The target was the HTH-type transcriptional regulator DegA.

Target sequence: MTRQTRRLPGRRPTLDDVARGSGVSKSTVSRVINGEDKVRAEVVERVREVIAELGYVPNSAARQLVTRRNNAIAVVASQPQNRLFIDPFFDLHLRGIRKELVAHGAQPVLLFLEEPEEYPRVGDFLGGGHVDGALLFSLRADDPLPGMIDRLGLPAVFGGRPMLRDGEPVHDRVFVDADNRGGAREAVRHLLALGRQRVATITGPVEREASAFDRLDGYRDLLPDAPPRMIEHSDYTRHGGVTAMTALLDRCPDLDAVFVASDLMASGALQVLRERGRRVPDDVAVVGFDDLTPIAEHTDPPLTTVHQDIEGMGRLMARLLFSTEDLADAGARGTGSLPSSVVTPTRLVVRQSA

Starting minibinder sequence: MKYKDLGYSKSELEFMLEIAQLQEKQIQEQIEELQEEAETGDNPYYVKEMLENFIEILEEYLEDTQDLIEQAEEAIEALS

Co-folded model of the target and the binder:
């Protein structure tokens, strides 16, 4: 029986080891490796000599896999405007991430980013060899983190598609997201199939979150002529749902359906409809998004909503991260063998609200 | 993972400790805000339960962070 030679775990040279051996900063070593022209020739020669002596591999992806020295993965959330994460979406996402990381023997390192002045310090941490990769979610439109990750050469997977302020994609990023646009189309299609004619929507923060942007696109795919008064923007909070439903009813008292872009906001919307004497679904049909079962099964009435496997998406982010490392270790760089992003399916779950 | 076994310098360990301590503070602040919302917010019982579940997972991440802090402190002491 032939047994493959096992690679013994051990210390592999790091960028930091090259910097120490050369007597220069990690930034200087990186400049030499990248062939930048503002480094003195004697420093270039010394750095290259140390690289050769240590056997350092300059490709960042191959370096990461060879030096998997920490078994630690950063879990990075960029908090919008320093507000509390009240949305239970993050609960399930973080559970899936942690379960998969722990199952691979990796220690999760949770980082919240609130202020722009924190980015250089977090970048130093991420680039300092303290973590073997990163899982990033809750990024705002035009977030600087994707560019920082590129410069660091750190393996990374994104939760939710990264986007620019105008909703355009950020290319060449590995992400996991639900089919937000298709799920929203199914929600609105269901309301139209019930014969509803004055269909409103309560959105999430469409200028900041790709999920919110894409769910509004799904609404507009079926209702391209909907007037602006039928669209109310909100923030993914229950209180935001209360405020948004109030505003919609005040300006459109004859609406007969609403697509609410999260179950948490929908719980607030249902409260307002009840207080205003509107029967659900008889007077106003309501469809949510998420299928947060404790909410969706316990609202009055129980909520028709779009299911997404939030915990499973967290697990899949971690699985993709380890697949990225495997591909780099196999020497696949330069072949375009990065793992593909994944859009997870959704389905409509019909209960009593529509 | 044992930081003292990985060959970090004292200054590297001190930086790691600084980041982990900031992280610990941020997670604790998040838990406190969720606890206050769960206790005093105008929420139905099923939303309160979801907030408590979120606190639970953050407590698991907090333990992970506190383990990192302990390891960094032990490694720094070993170099003293």
């Amino acid at each position: 029986m032939t047994r493959q030679t096992r690679r013994l775990p051990g210390r592999r040279p790091t960028l930091d080891d090259v910097a120490r051996g050369s007597g220069v900063s990690k930034s200087t070593v990186s400049r030499v490796i990248n062939g930048e022209d503002k480094v003195r020739a004697e420093v270039v020669e010394r750095v290259r000599e140390v690289i050769a002596e240590l056997g350092y591999v300059p490709n960042s992806a191959a370096r990461q896999l060879v030096t998997r020295r920490n078994n630690a993965i950063a879990v990075v959330a960029s908090q919008p405007q320093n507000r509390l994460f009240i949305d239970p979406f993050f609960d399930l996402h973080l559970r899936g991430i942690r379960k998969e990381l722990v199952a691979h023997g990796a220690q999760p390192v949770l980082l919240f980013l609130e202020e722009p002045e924190e980015y250089p310090r977090v970048g130093d941490f991420l680039g300092g060899g303290h973590v073997d990769g990163a899982l990033l979610f809750s990024l705002r439109a035009d977030d600087p983190l994707p560019g920082m990750i590129d410069r660091l050469g750190l393996p990374a997977v994104f939760g939710g598609r990264p986007m620019l302020r105008d909703g355009e994609p950020v290319h060449d990023r590995v992400f996991v997201d639900a089919d937000n646009r298709g799920g929203a189309r199914e929600a609105v299609r269901h309301l139209l199939a019930l014969g509803r004619q004055r269909v409103a929507t309560i959105t999430g923060p469409v200028e900041r979150e790709a999920s919110a942007f894409d769910r509004l696109d799904g609404y507009r795919d079926l209702l391209p002529d909907a007037p602006p008064r039928m669209i109310e923007h909100s923030d993914y909070t229950r209180h935001g749902g209360v405020t948004a439903m109030t505003a919609l009813l005040d300006r459109c008292p004859d609406l007969d359906a609403v697509f609410v872009a999260s179950d948490l906001m929908a719980s607030g919307a249902l409260q307002v409809l009840r207080e205003r004497g509107r029967r659900v679904p008889d007077d106003v049909a309501v469809v949510g998004f998420d299928d947060l079962t404790p909410i969706a099964e316990h609202t009055d009435p129980p909520l028709t909503t779009v299911h997404q496997d939030i915990e499973g998406m967290g697990r899949l982010m971690a699985r993709l991260l380890f697949s990225t490392e495997d591909l780099a270790d196999a020497g696949a760089r330069g072949t375009g063998s990065l793992p593909s992003s994944v859009v997870t399916p959704t389905r409509l779950v019909v209960r009593q609200s529509a | 993972m044992k930081y003292k076994d990985l060959g970090y310098s004292k200054s590297e360990l001190e930086f790691m400790l600084e980041i982990a301590q900031l992280q610990e503070k941020q997670i604790q602040e998040q838990i406190e805000e969720l606890q206050e919302e769960a206790e005093t917010g105008d929420n139905p019982y099923y939303v309160k339960e979801m907030l408590e579940n979120f606190i639970e997972i953050l407590e698991e991440y907090l333990e992970d962070t506190q383990d990192l802090i302990e390891q960094a402190e032990e490694a720094i002491e070993a170099l003293s």

All structures and binding outcomes here were predicted by computation, and none was measured.

## Mutant 1: Q26S/N43F

Swapped into the starting design, Q26S/N43F severely impaired predicted binding. Binder Q26 in helix 1 had grazed target F112 and E118, whereas the shorter serine reached only F112. In the binder's loop, F43 lost asparagine's faint contact with target R238. The backbone hydrogen bond from binder D42 to that arginine also disappeared, as did binder M50's contact with target P294. The loop may have been disturbed, but neither substitution was tested alone.

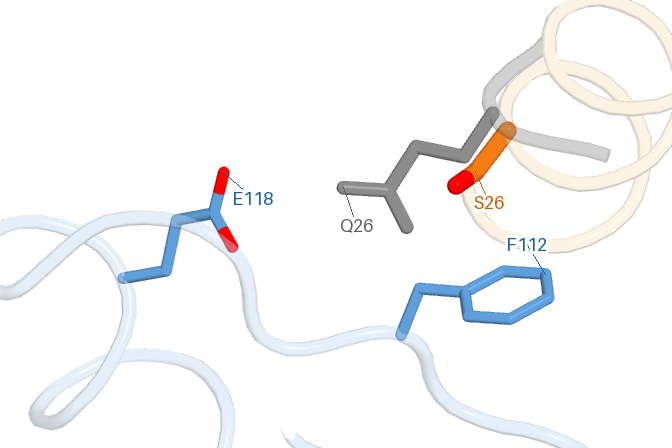
Q26S beside target F112 and E118, with the old side chain gray, the new one orange and target residues blue. Each close-up shows one of several predicted models, with close polar atoms joined by dashes; some don't hold up in repeat predictions, and the text doesn't count them.

## Mutant 2: Y46I/M50F

With Y46I/M50F, the complex was predicted to form far less readily. In helix 2, binder Y46 had rested against target I295, H298 and T299, and binder M50 against target P88, P294 and I295. The mutant could not be placed reliably, so a poor fit of the reshaped side chains was only a possible explanation.

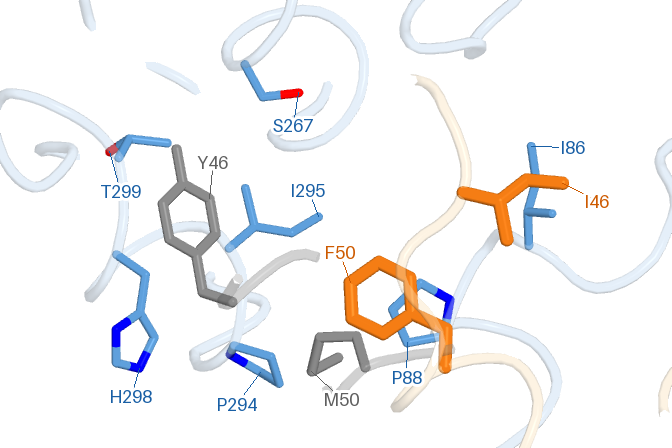
Y46I/M50F near target P88, P294, I295, H298 and T299.

## Mutant 3: Y46F/E56D

Computed binding went down sharply with Y46F/E56D. Binder F46 kept tyrosine's partners and added target S267, but shortening binder E56 to aspartate broke its salt bridge with target R95. Binder Q23 also lost target L111, and binder D42 its bond to target R238. The missing salt bridge, the missing hydroxyl or both could have been responsible.

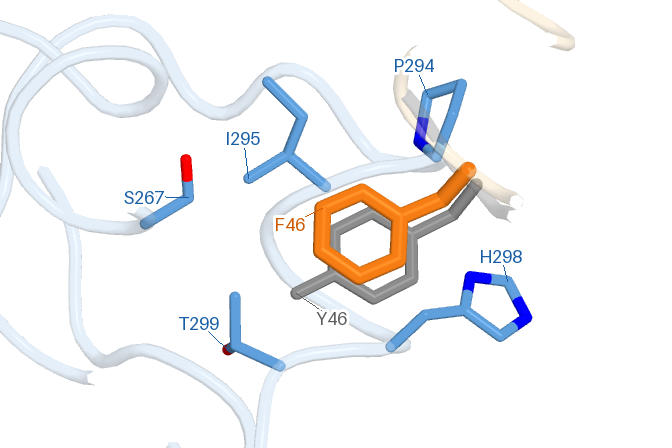
Y46F among target S267, I295, H298 and T299.

## Mutant 4: V47T

V47T greatly lowered predicted affinity relative to the current lead, still the starting design. Binder V47 in helix 2 had leaned on target L264, and the mutant gave no dependable complex. Threonine is about the size of valine, which suggested that a hydroxyl was unwelcome at this nonpolar contact.

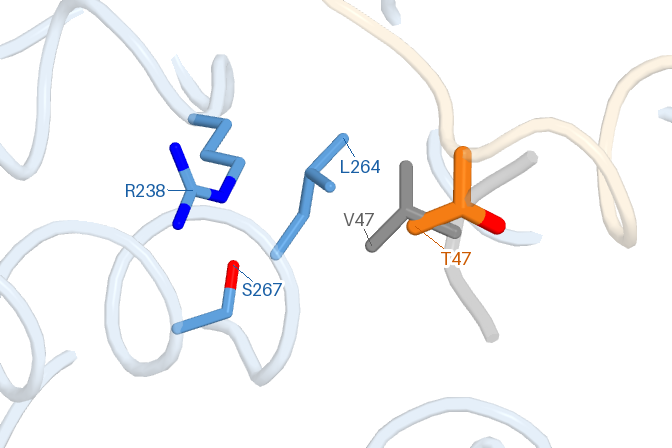
V47T with target R238, L264 and S267.

## Mutant 5: N53Y

Given N53Y, the mutant was expected to fall far short of the current lead in binding. Binder N53 in helix 2 had hydrogen-bonded to target R95 through its backbone, which tyrosine could also do, so that contact did not explain the loss. The ring may have caused crowding, but the mutant's placement was too uncertain to tell.

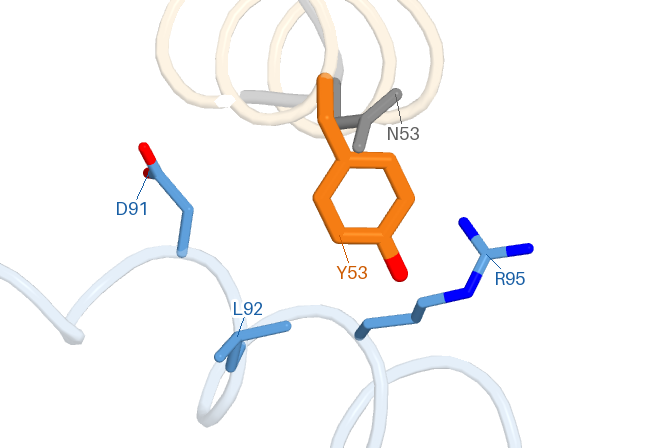
N53Y near target D91, L92 and R95.

## Mutant 6: M16Y/Y61E

Introduced into the current lead, M16Y/Y61E badly impaired modelled binding. Binder M16 in helix 1 had touched target H130. Binder Y61 in helix 2 had nestled among target L94, R98, P108 and L110, hydrogen-bonding to the L94 backbone. No reliable arrangement emerged for the mutant. A charge in that largely nonpolar pocket was a plausible cause, although M16Y may have contributed.

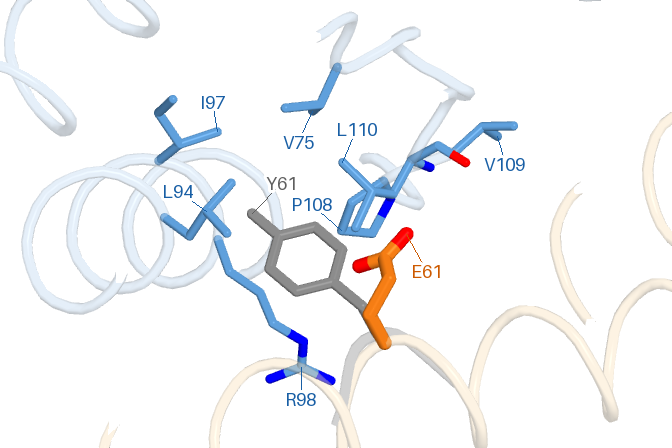
Y61E laid onto the earlier design's pose, with target L94, R98, P108 and L110.

## Mutant 7: I57V/D67N

After I57V/D67N, the complex was predicted to form about as readily as before. In helix 2, binder V57 retained target L94 and R95 but lost D91, and binder N67 gave up aspartate's marginal contact with target Q107. These lost contacts appeared dispensable, and the lead stayed unchanged.

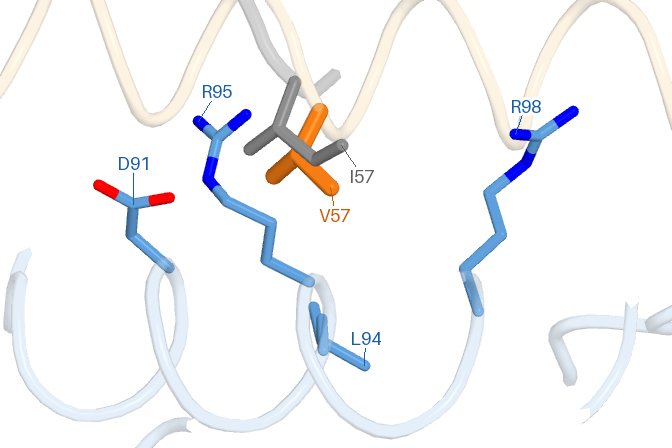
I57V beside target D91, L94, R95 and R98.

## Mutant 8: Y46W

Predicted binding dropped steeply with Y46W. The tryptophan kept target I295 and H298 and reached R238 and S267, but lost T299. Meanwhile, binder D42 lost its bond to target R238, and binder V47 parted from target L264. The larger ring apparently made room for itself at its neighbours' expense.

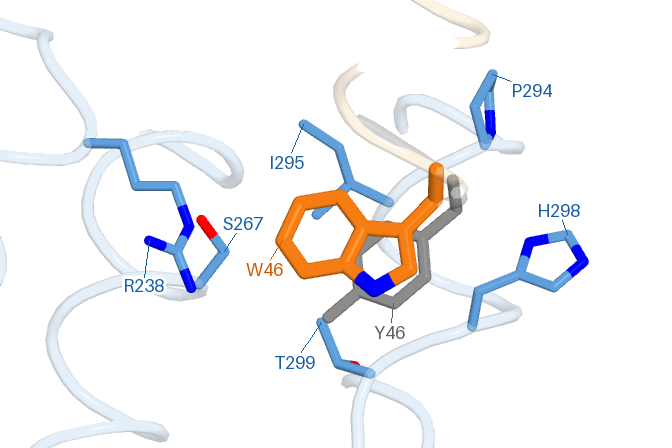
Y46W among target R238, S267, I295, H298 and T299.

## Mutant 9: I27W

I27W left computed affinity far below that of the current lead. Binder I27 in helix 1 had sat against target L110, a residue also contacted by binder Y61. The mutant had no trustworthy bound structure, perhaps because an indole was too bulky for this shared space.

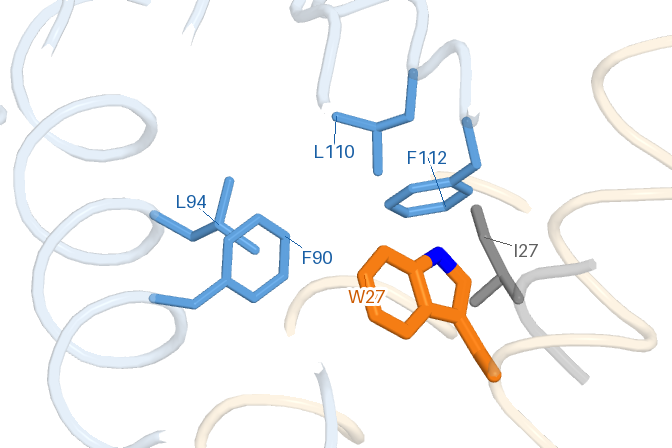
I27W near target F90, L94, L110 and F112.

## Mutant 10: E33N/E37H

With E33N/E37H, the mutant was expected to bind about as well as the current lead. In helix 1, binder E33 had lacked a steady partner, and binder E37 had only brushed target L84. The new asparagine met target L84 and the histidine target I86, while binder I57 lost target D91. The added contacts brought no evident net benefit, and the pair was not kept.

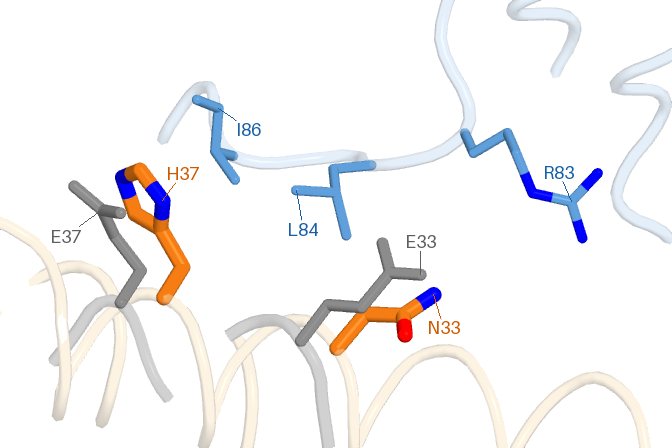
E33N/E37H with target R83, L84 and I86.

## Mutant 11: D64Q

Placed in the current lead, D64Q strongly impaired predicted binding. Binder D64 in helix 2 had formed a salt bridge with target R98, touched target P108 and bonded through its backbone to target Q107. The mutant could not be positioned with confidence, but losing the negative charge opposite the arginine was a likely cause.

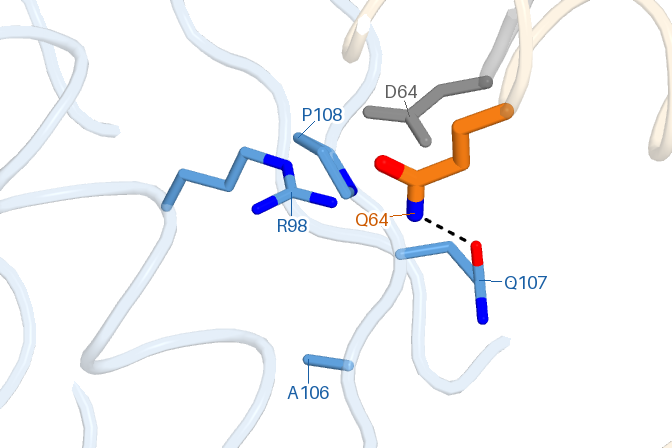
D64Q beside target R98, Q107 and P108.

## Mutant 12: Q30K

With Q30K, the complex was predicted to form more readily, and this mutant became the current lead. In helix 1, binder Q30's hydrogen bond to target Q79 gave way to glancing contacts between the lysine and target R83 and E114. Binder Y46 also gained target S267. Attraction to the glutamate may have helped, although such light contacts did not settle the reason.

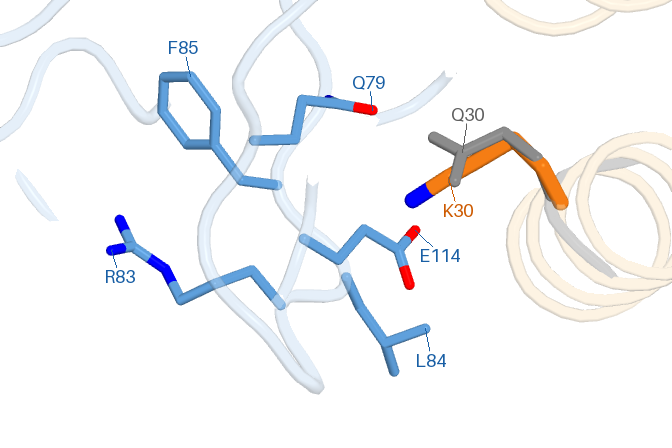
Q30K near target Q79, R83 and E114.

## Mutant 13: S11Q/Y61V

Modelled binding fell a long way when S11Q/Y61V was added to the Q30K lead. Binder position 11 in helix 1 had no steady contact before or after. Binder V61 kept only target L110, losing tyrosine's packing with target L94, R98 and P108 and its hydrogen bonds to the L94 and R98 backbones. The binder shifted, gaining target F85 but losing contacts with target L111, S267 and R95. This pointed to an underfilled pocket, though Y61V was not tested alone.

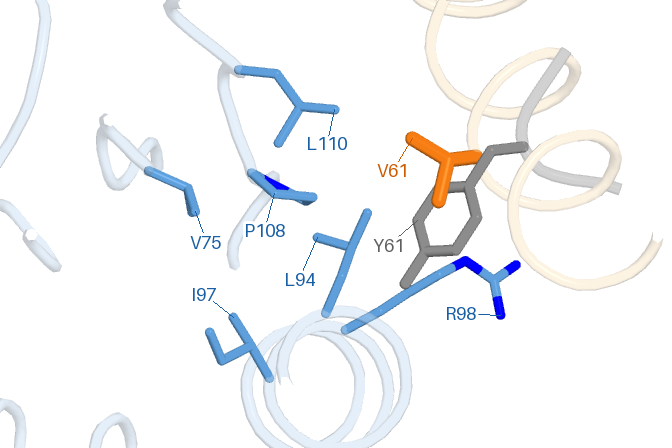
Y61V among target L94, R98, P108 and L110.

## Mutant 14: Q23A

Q23A raised predicted affinity over the current lead and was carried forward with Q30K. Binder Q23 in helix 1 had contacted target L111 and hydrogen-bonded to the backbone of target F112. Alanine kept only the leucine contact. Binder I19 now reached that leucine too, while binder Y46 lost target S267. A small, helix-favoring residue may have let the helix settle better, outweighing the lost bond.

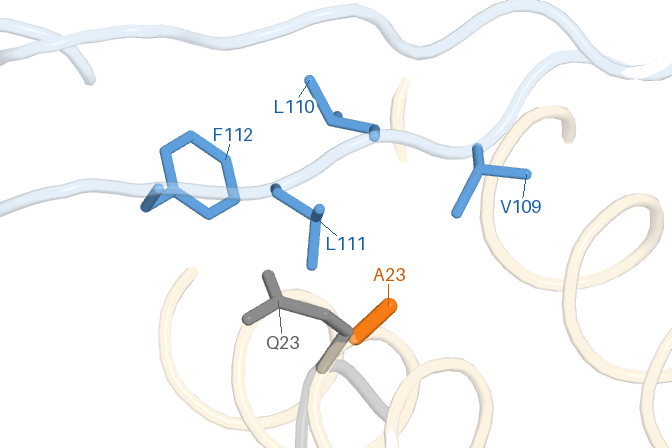
Q23A with target V109, L110, L111 and F112.

## Mutant 15: E12D/A20F

Given E12D/A20F, the mutant was expected to surpass the current lead in binding, and both helix 1 substitutions were kept. Binder E12 had skimmed target R69 and H130, and aspartate skimmed only H130. Where binder A20 had lacked a stable contact, phenylalanine lay against target V109 and F125. Binder L68 also gained target Q107. Covering the hydrophobic patch seemed the likelier source of the gain, but the substitutions were not separated.

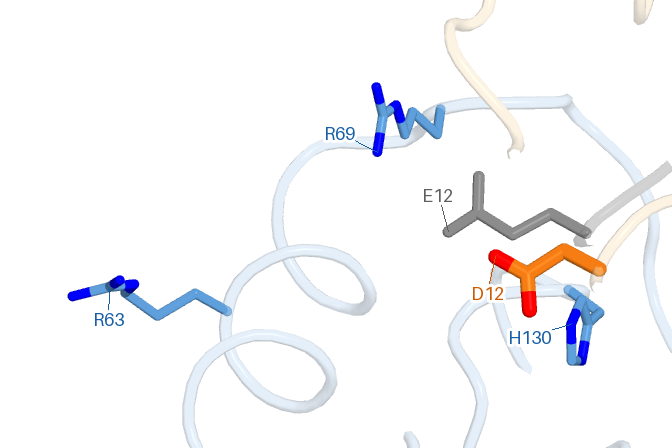
E12D near target R63, R69 and H130.

## Mutant 16: M50Q/F54L

Swapped into the current lead, M50Q/F54L left predicted binding essentially unaltered and was not adopted. In helix 2, binder Q50 kept target P88 and traded methionine's contact with target L264 for a hydrogen bond to target D91. Binder L54 met target I86, F90 and D91 as phenylalanine had, suggesting that the ring was not essential in this pairing.

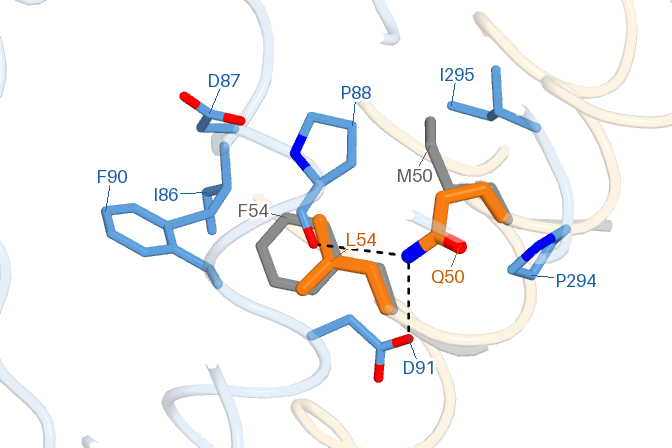
M50Q/F54L beside target I86, P88, F90 and D91.

## The final design and what DegA favored

The best design carried E12D/A20F/Q23A/Q30K and was predicted to bind far better than the start, with a confidently modelled interface.

Final sequence: MKYKDLGYSKSDLEFMLEIFQLAEKQIQEKIEELQEEAETGDNPYYVKEMLENFIEILEEYLEDTQDLIEQAEEAIEALS

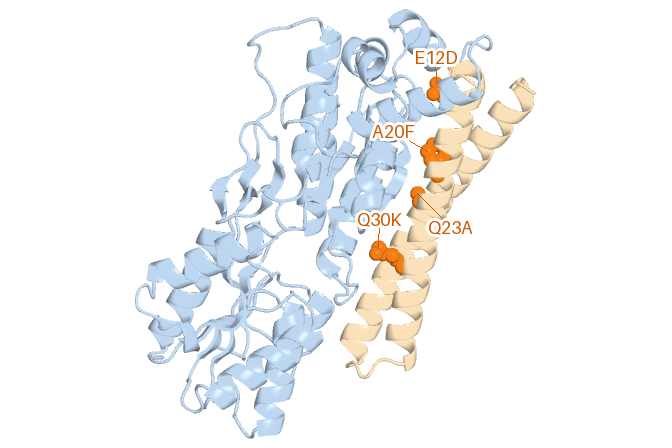
The whole final complex, with the target pale blue, the binder pale orange and side chains that differ from the start as orange spheres.

On binder helix 1, the predictions favored a nonpolar face over target V109, L110, L111 and F125, made of I19, an aromatic at 20, a small residue at 23 and isoleucine at 27. They also preferred lysine at 30, which in the final model lay against target F112 and formed a salt bridge with target E114.

On helix 2, they favored keeping tyrosine at 46 against target I295, H298 and T299, valine at 47 against target L264, and tyrosine at 61 in the pocket around target L94 and P108. Acidic binder residues met the target's arginines, E56 pairing with R95, and E60 and D64 with R98. Binder positions 33, 37, 50, 54, 57 and 67 tolerated the paired substitutions tried.

The predictions argued against bulky rings at binder positions 27 and 53, tryptophan at 46, a hydroxyl at 47 and loss of the charge at 64. Replacing binder Y61 or shortening binder E56 also looked costly, although that evidence came only from double mutants.